# Single replacements in a minibinder against a RelE/StbE family toxin

Target, a type II toxin-antitoxin system mRNA interferase toxin of the RelE/StbE family from Apilactobacillus: MIVTGVNLMAKLRFRPSRDFNIELKRLSKLDRSIVSEVRAAIDILLEMNSLPEEFKDHQLKNELSDYREFHIRDTPKYRQPSQINDVIITYSVNYGDLVLTAIHIGTHKSIFGK

Starting design, a 70-residue minibinder: SIEEKMARIRRRYRRFQRFLGEELAAASSGSPEARQARAQIYRMMERQTALFIETQEDLAEALEAERRAQ

Here is the predicted structure of the unmutated complex.
Amino acid sequence: MIVTGVNLMAKLRFRPSRDFNIELKRLSKLDRSIVSEVRAAIDILLEMNSLPEEFKDHQLKNELSDYREFHIRDTPKYRQPSQINDVIITYSVNYGDLVLTAIHIGTHKSIFGK
Amino acid sequence: SIEEKMARIRRRYRRFQRFLGEELAAASSGSPEARQARAQIYRMMERQTALFIETQEDLAEALEAERRAQ
């Protein structure tokens, strides 16, 4: 596929992990609107292989450098993180197979232990 | 609150539309690749709009139900 000055990307197939599905289901019971927020962002990511800057999509560091994360929700200033106001998604992309694997959705603490 | 969720989703929808619009502008040439990219982007705009409308309708219904219970 030839891309010449055009941001045309091959559409990625979506492969949610078992953990991602369980975690998303749990979050949806706390706040059902998370499902539509996740769907909207994932649809963009699959088609465009990028997201608006506000999602802070970036590669993870060191031993996790094969993975990426982005933020569905950020904790408002002057508030404590919670299950519904600190929501990030971790994922990986296999460009050979054109598959995006969603690995986890949750808080920084639940995913990284912070 | 339901109103805060509706506002957040509206802001995000607007940002997705702007993001897609910028990609559309980048695909402005007459080449077959650019035409294909523009078609892909328009379909995504339509899907995002449909999802946004559905979500706002669901939340508006929930807001109305909450207000009736008061």

The site centers on a helical stretch of the target, where A40, A41, I44 and M48 form a nonpolar patch with nearby P52 and F55. Around it lie the target's acidic D31, E37, D43, E47 and E54 and its basic R39 and R73. The binder meets this surface with two helices.

All structures and outcomes here come from computation, not from experiment. Each step tests one replacement in the binder against the best design so far, and only improvements are carried forward.

## 1. L51N

Binder L51, in helix 2, rests against target R39 and A40. Looking at L51N, the predicted binding verdict is unfavorable. The asparagine hydrogen-bonds to target R39 and the backbone of S36, but these bonds apparently do not make up for the lost nonpolar packing.

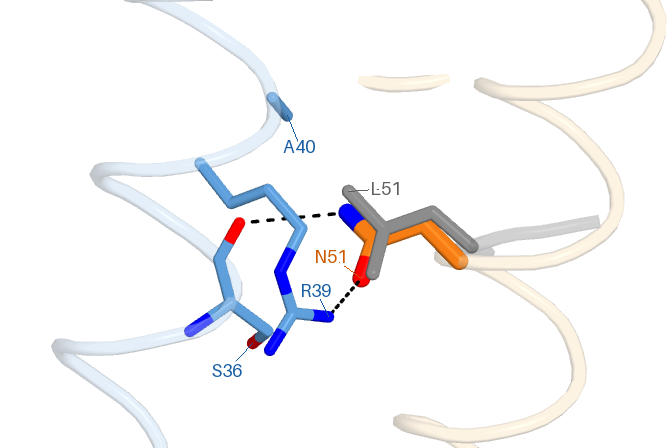
L51N, with the old side chain in gray, the new one in orange, and target S36, R39 and A40 in blue. These views use one predicted model apiece and draw its polar contacts as dashes; the text follows the consensus of the predictions, so the two can differ.

## 2. I9L

Binder I9, in helix 1, lies against target E37. Given I9L, the variant is expected to roughly equal the best design so far in binding. Leucine keeps the same contact, which suggests that the branching of the side chain matters little here. I9 stays.

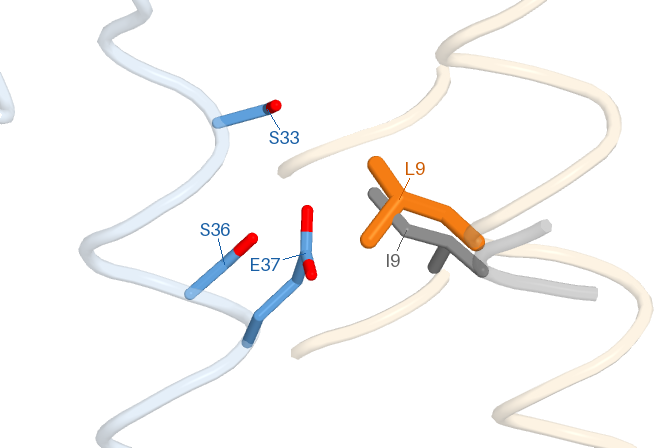
I9L beside target S33, S36 and E37.

## 3. Q40E

Binder Q40, in helix 2, hydrogen-bonds to both the backbone and the side chain of target E47. As I read the prediction, Q40E is a loss for binding. Glutamate has the same reach but cannot donate these hydrogen bonds, and it places a negative charge near E47. Both effects probably contribute.

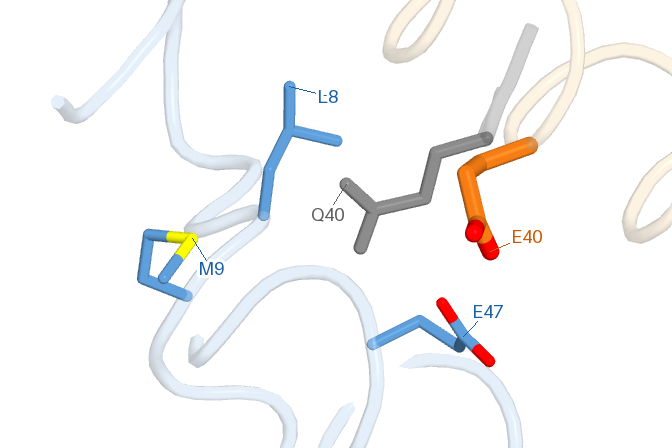
Q40E with target L8, M9 and E47.

## 4. Q40N

This replacement keeps the amide with which binder Q40 bonds to target E47, on a side chain one carbon shorter. For Q40N, the computed binding verdict is strongly unfavorable. The variant cannot be placed reliably on the target. Taken with step 3, this suggests that the position needs both a hydrogen-bond donor and glutamine's reach.

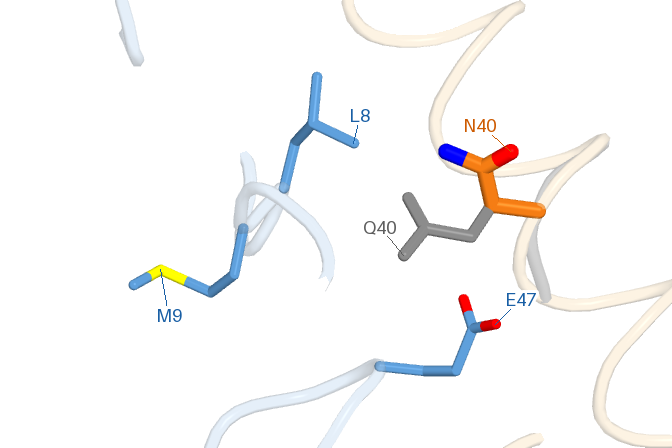
Q40N laid onto the earlier design's pose, near target L8, M9 and E47.

## 5. F19I

Binder F19, in helix 1, nestles among target I44, M48, S50, L51 and P52. With F19I, the variant is expected to fall far short of the best design so far in binding. No dependable bound arrangement emerges. The smaller, branched isoleucine probably cannot cover the surface that the flat ring spans.

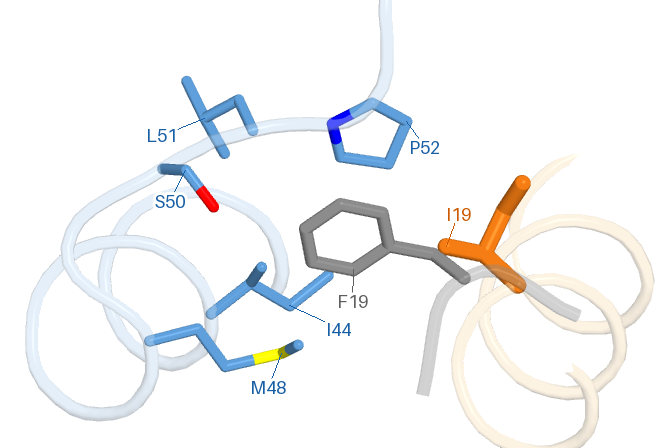
F19I among target I44, M48, S50, L51 and P52.

## 6. R8D

Binder R8, in helix 1, forms a salt bridge with target E37, although it also sits near the positive charge of target R73. The way I see it, R8D is a large predicted loss for binding. The aspartate makes no lasting contact with the target. It is likely repelled by E37 and too short to pair with R73 instead.

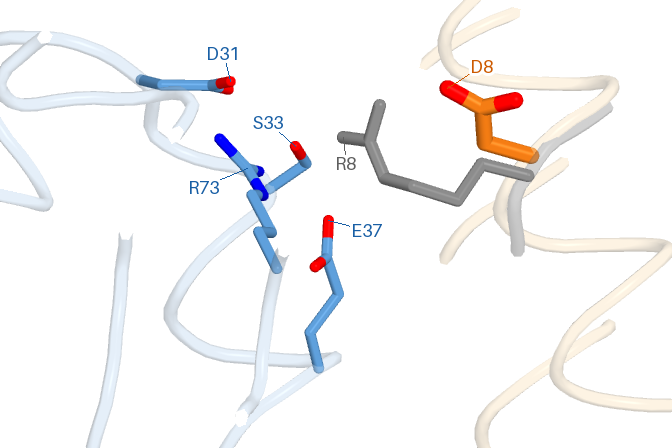
R8D with target D31, S33, E37 and R73.

## 7. Q48R

Binder Q48, in helix 2, lies over target A40 and I44 and hydrogen-bonds to the A40 backbone. Looking at Q48R, the modelled binding verdict is strongly unfavorable. The complex is too uncertain for its contacts to be read. Despite the acidic residues nearby, arginine may be too long and too costly to bury so close to the target helix.

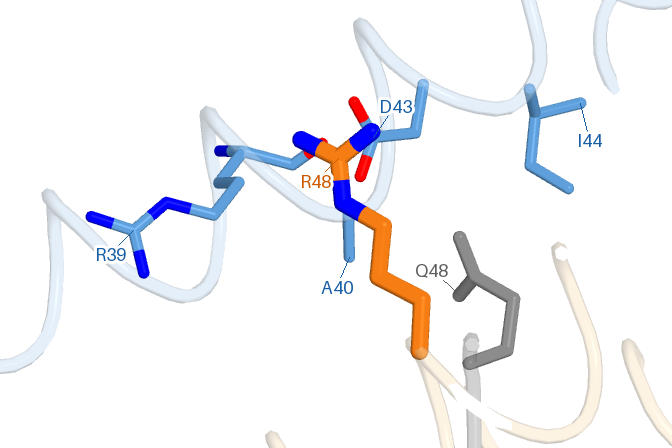
Q48R laid onto the earlier design's pose, with target R39, A40, D43 and I44.

## 8. E23K

Binder E23, in helix 1, leans on target M48. Given E23K, the variant is expected to bind better than the best design so far, which is still the starting sequence. Lysine keeps the M48 contact and adds a hydrogen bond to target S50. That bond may explain the gain, helped by a charge better suited to a largely acidic site. E23K is carried forward.

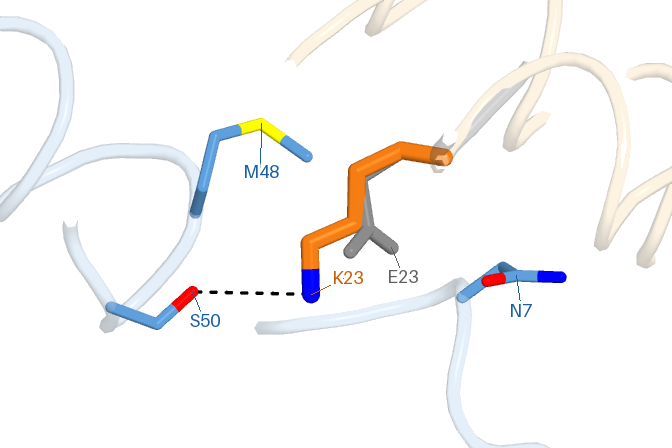
E23K beside target N7, M48 and S50.

## 9. F16A

Binder F16, in helix 1, covers target A40, A41, I44, P52 and F55. As I read the prediction, F16A makes little difference to binding. Alanine only grazes target I44 and P52. Binder R12 gains contact with target E54 but loses its salt bridge to E37, and binder L20 loses contact with target I44. The contacts do not explain why removing so much packing costs so little. F16 stays.

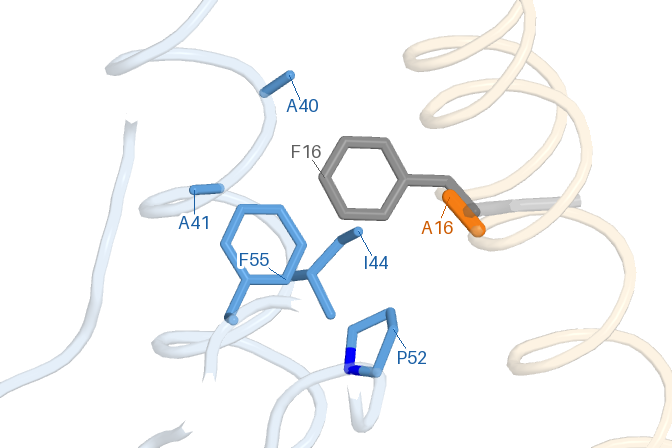
F16A facing target A40, A41, I44, P52 and F55.

## 10. M44V

In the best design so far, binder M44 in helix 2 touches target D43, I44 and E47. For M44V, the predicted binding verdict is favorable. Valine itself touches only E47. Elsewhere, binder I41 gains contact with target M9 and binder Q48 hydrogen-bonds to target D43, while binder R12 loses a salt bridge to target E54. The smaller side chain may let its neighbors settle more closely against the target. M44V is carried forward with E23K.

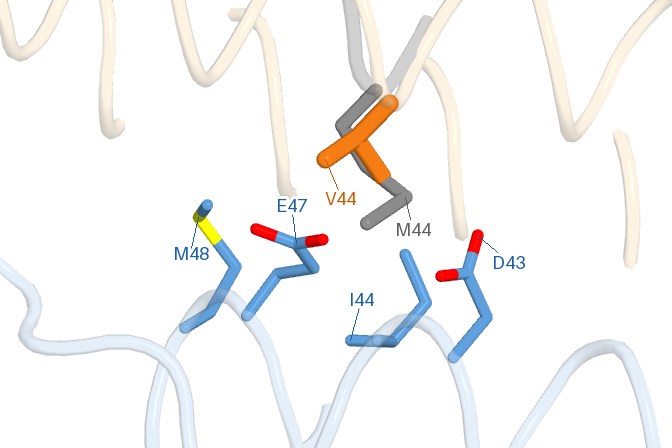
M44V with target D43, I44, E47 and M48.

## 11. F16M

Binder F16 still spans target A40, A41, I44, P52 and F55. Given F16M, the variant is expected to bind about as well as the best design so far. Methionine retains A40, I44 and F55. Binder R12 gains a salt bridge to target E54 and binder T55 a hydrogen bond to target S36, while binder K5 loses its packing against target D31. A flexible nonpolar chain seems an adequate substitute, but F16 stays.

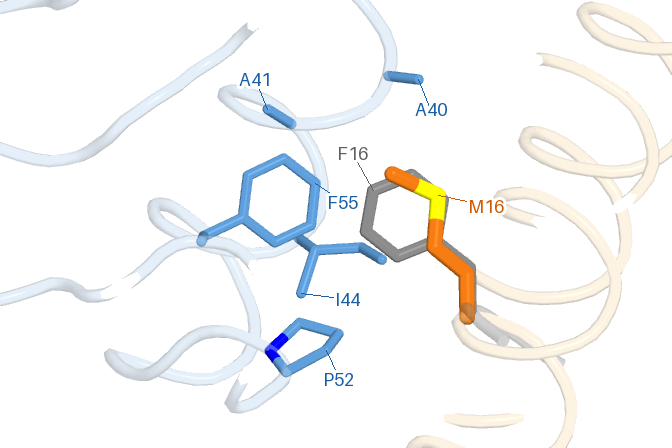
F16M against target A40, A41, I44, P52 and F55.

## 12. F16R

Arginine now replaces binder F16 over the same target patch around A40, I44 and F55. The way I see it, F16R is a large loss for predicted binding. The binder finds no well-defined position on the target. Since alanine and methionine are tolerated, the likely cause is burying a long, charged side chain on a nonpolar surface, rather than losing the ring.

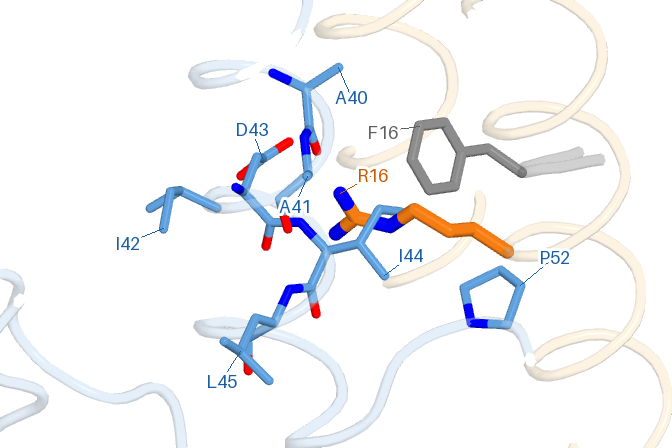
F16R laid onto the earlier design's pose, with target residues including A40, A41, I44 and P52.

## 13. R12H

Binder R12, in helix 1, forms a salt bridge with target E37, lies against F55 and hydrogen-bonds to the backbone of I72. Looking at R12H, the computed binding verdict is strongly unfavorable. No trustworthy complex results. Histidine, shorter and mostly uncharged, probably cannot supply this combination of contacts. The salt bridge alone is unlikely to be the explanation, since step 9 loses it at little cost.

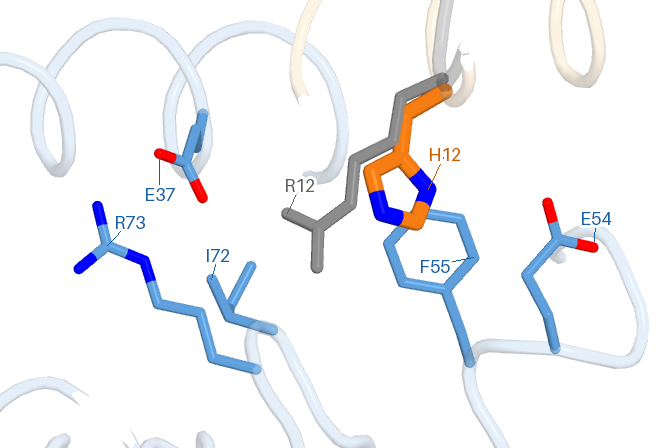
R12H laid onto the earlier design's pose, with target E37, E54, F55, I72 and R73.

## 14. F16L

Leucine replaces the ring of binder F16, which touches target A40, A41, I44, P52 and F55. With F16L, the variant is expected to roughly match the best design so far in binding. Leucine reaches only P52 and F55, and binder R12 trades its salt bridge with target E37 for one with E54. Nonpolar character seems to matter more than size at position 16. F16 is retained.

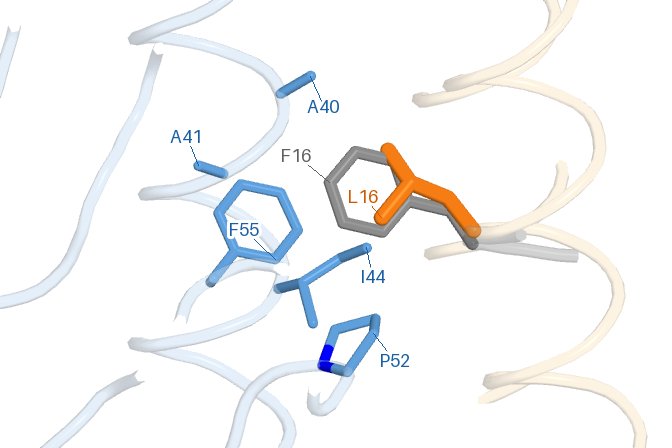
F16L beside target A40, A41, I44, P52 and F55.

## 15. K5R

Binder K5, early in helix 1, rests against target D31 and forms a salt bridge with it. As I read the prediction, K5R is a non-event for binding. Arginine reproduces both interactions, so either long, positive side chain appears to serve. K5 stays.

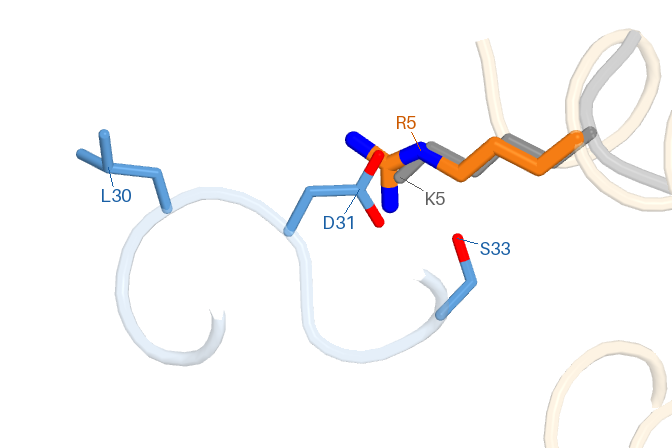
K5R near target L30, D31 and S33.

## 16. A37F

Binder A37, in helix 2, only brushes target M9. For A37F, the predicted binding verdict is strongly unfavorable. The variant's placement on the target is uncertain. A light contact need not mean there is room to spare, and the bulky ring may crowd the target loop around M9 or disturb the binder's own packing.

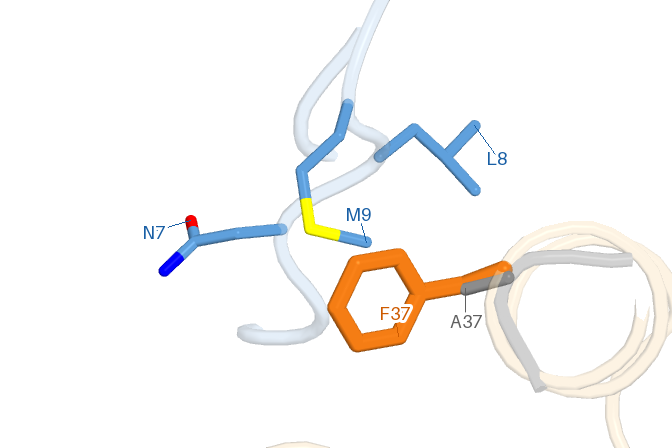
A37F laid onto the earlier design's pose, near target N7, L8 and M9.

## 17. A37V

Binder A37, with its faint contact to target M9, now becomes valine. Given A37V, the variant is expected to bind far less well than the best design so far. Valine touches target M48, while binder I41 loses its contact with target M9. Together with step 16, this suggests that even modest extra bulk here alters how helix 2 sits on the target.

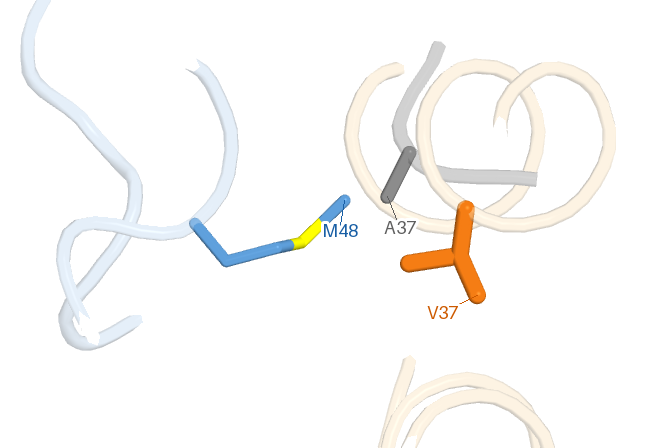
A37V with target M48, the old binder laid onto the new pose.

## 18. L51W

Binder L51 still sits against target R39 and A40. The way I see it, L51W leaves predicted binding about where it is. Tryptophan keeps both contacts and also reaches target D43. Binder E54 gains a salt bridge to target R39, and binder T55 a hydrogen bond to target S36. The contacts do not explain why these additions bring no gain, although step 1 suggests that nonpolar packing is the main requirement here. L51 stays.

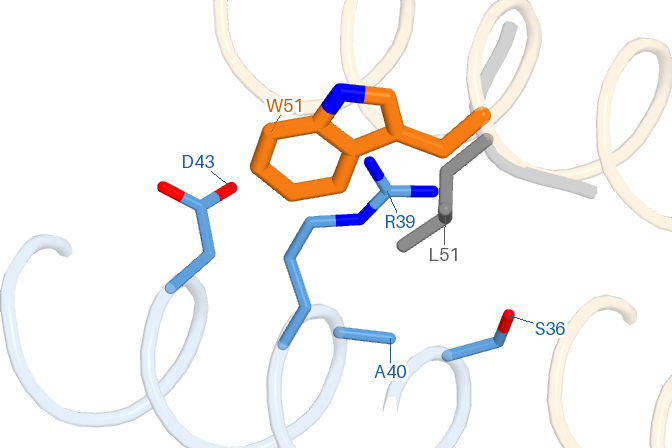
L51W with target S36, R39, A40 and D43.

## The final design

The best design overall carries E23K/M44V: SIEEKMARIRRRYRRFQRFLGEKLAAASSGSPEARQARAQIYRVMERQTALFIETQEDLAEALEAERRAQ

It is predicted to bind far better than the starting design, and its interface is modelled with confidence.

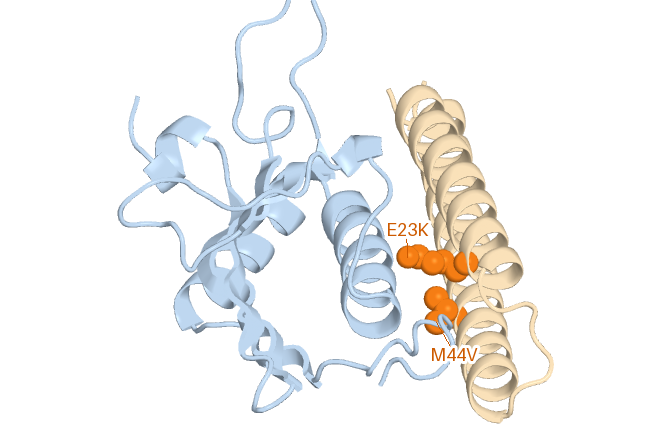
The whole final complex, with the target in pale blue, the binder in pale orange and the side chains changed by E23K/M44V as orange spheres.

## What this target wants from a binder

On binder helix 1, the predictions favor long, positive side chains facing the target's acidic edge: lysine or arginine at position 5 for D31, and arginine at 8 and 12 near E37, with the latter also reaching F55 and the I72 backbone. They prefer lysine to glutamate at 23, beside target M48 and S50. Over the nonpolar patch, they favor phenylalanine at binder position 19, whereas 16 accepts nonpolar residues from alanine to phenylalanine. Position 9 takes isoleucine or leucine.

On helix 2, the predictions favor glutamine at 40 and 48 for hydrogen bonds to the target's backbone and acidic side chains. They also favor alanine at 37, the compact valine over methionine at 44, and a hydrophobic residue such as leucine or tryptophan at 51.

They argue against acidic residues at binder positions 8 and 40, arginine at 16 or 48, added bulk at 37, a small polar residue at 51, and shorter side chains at 12, 19 and 40.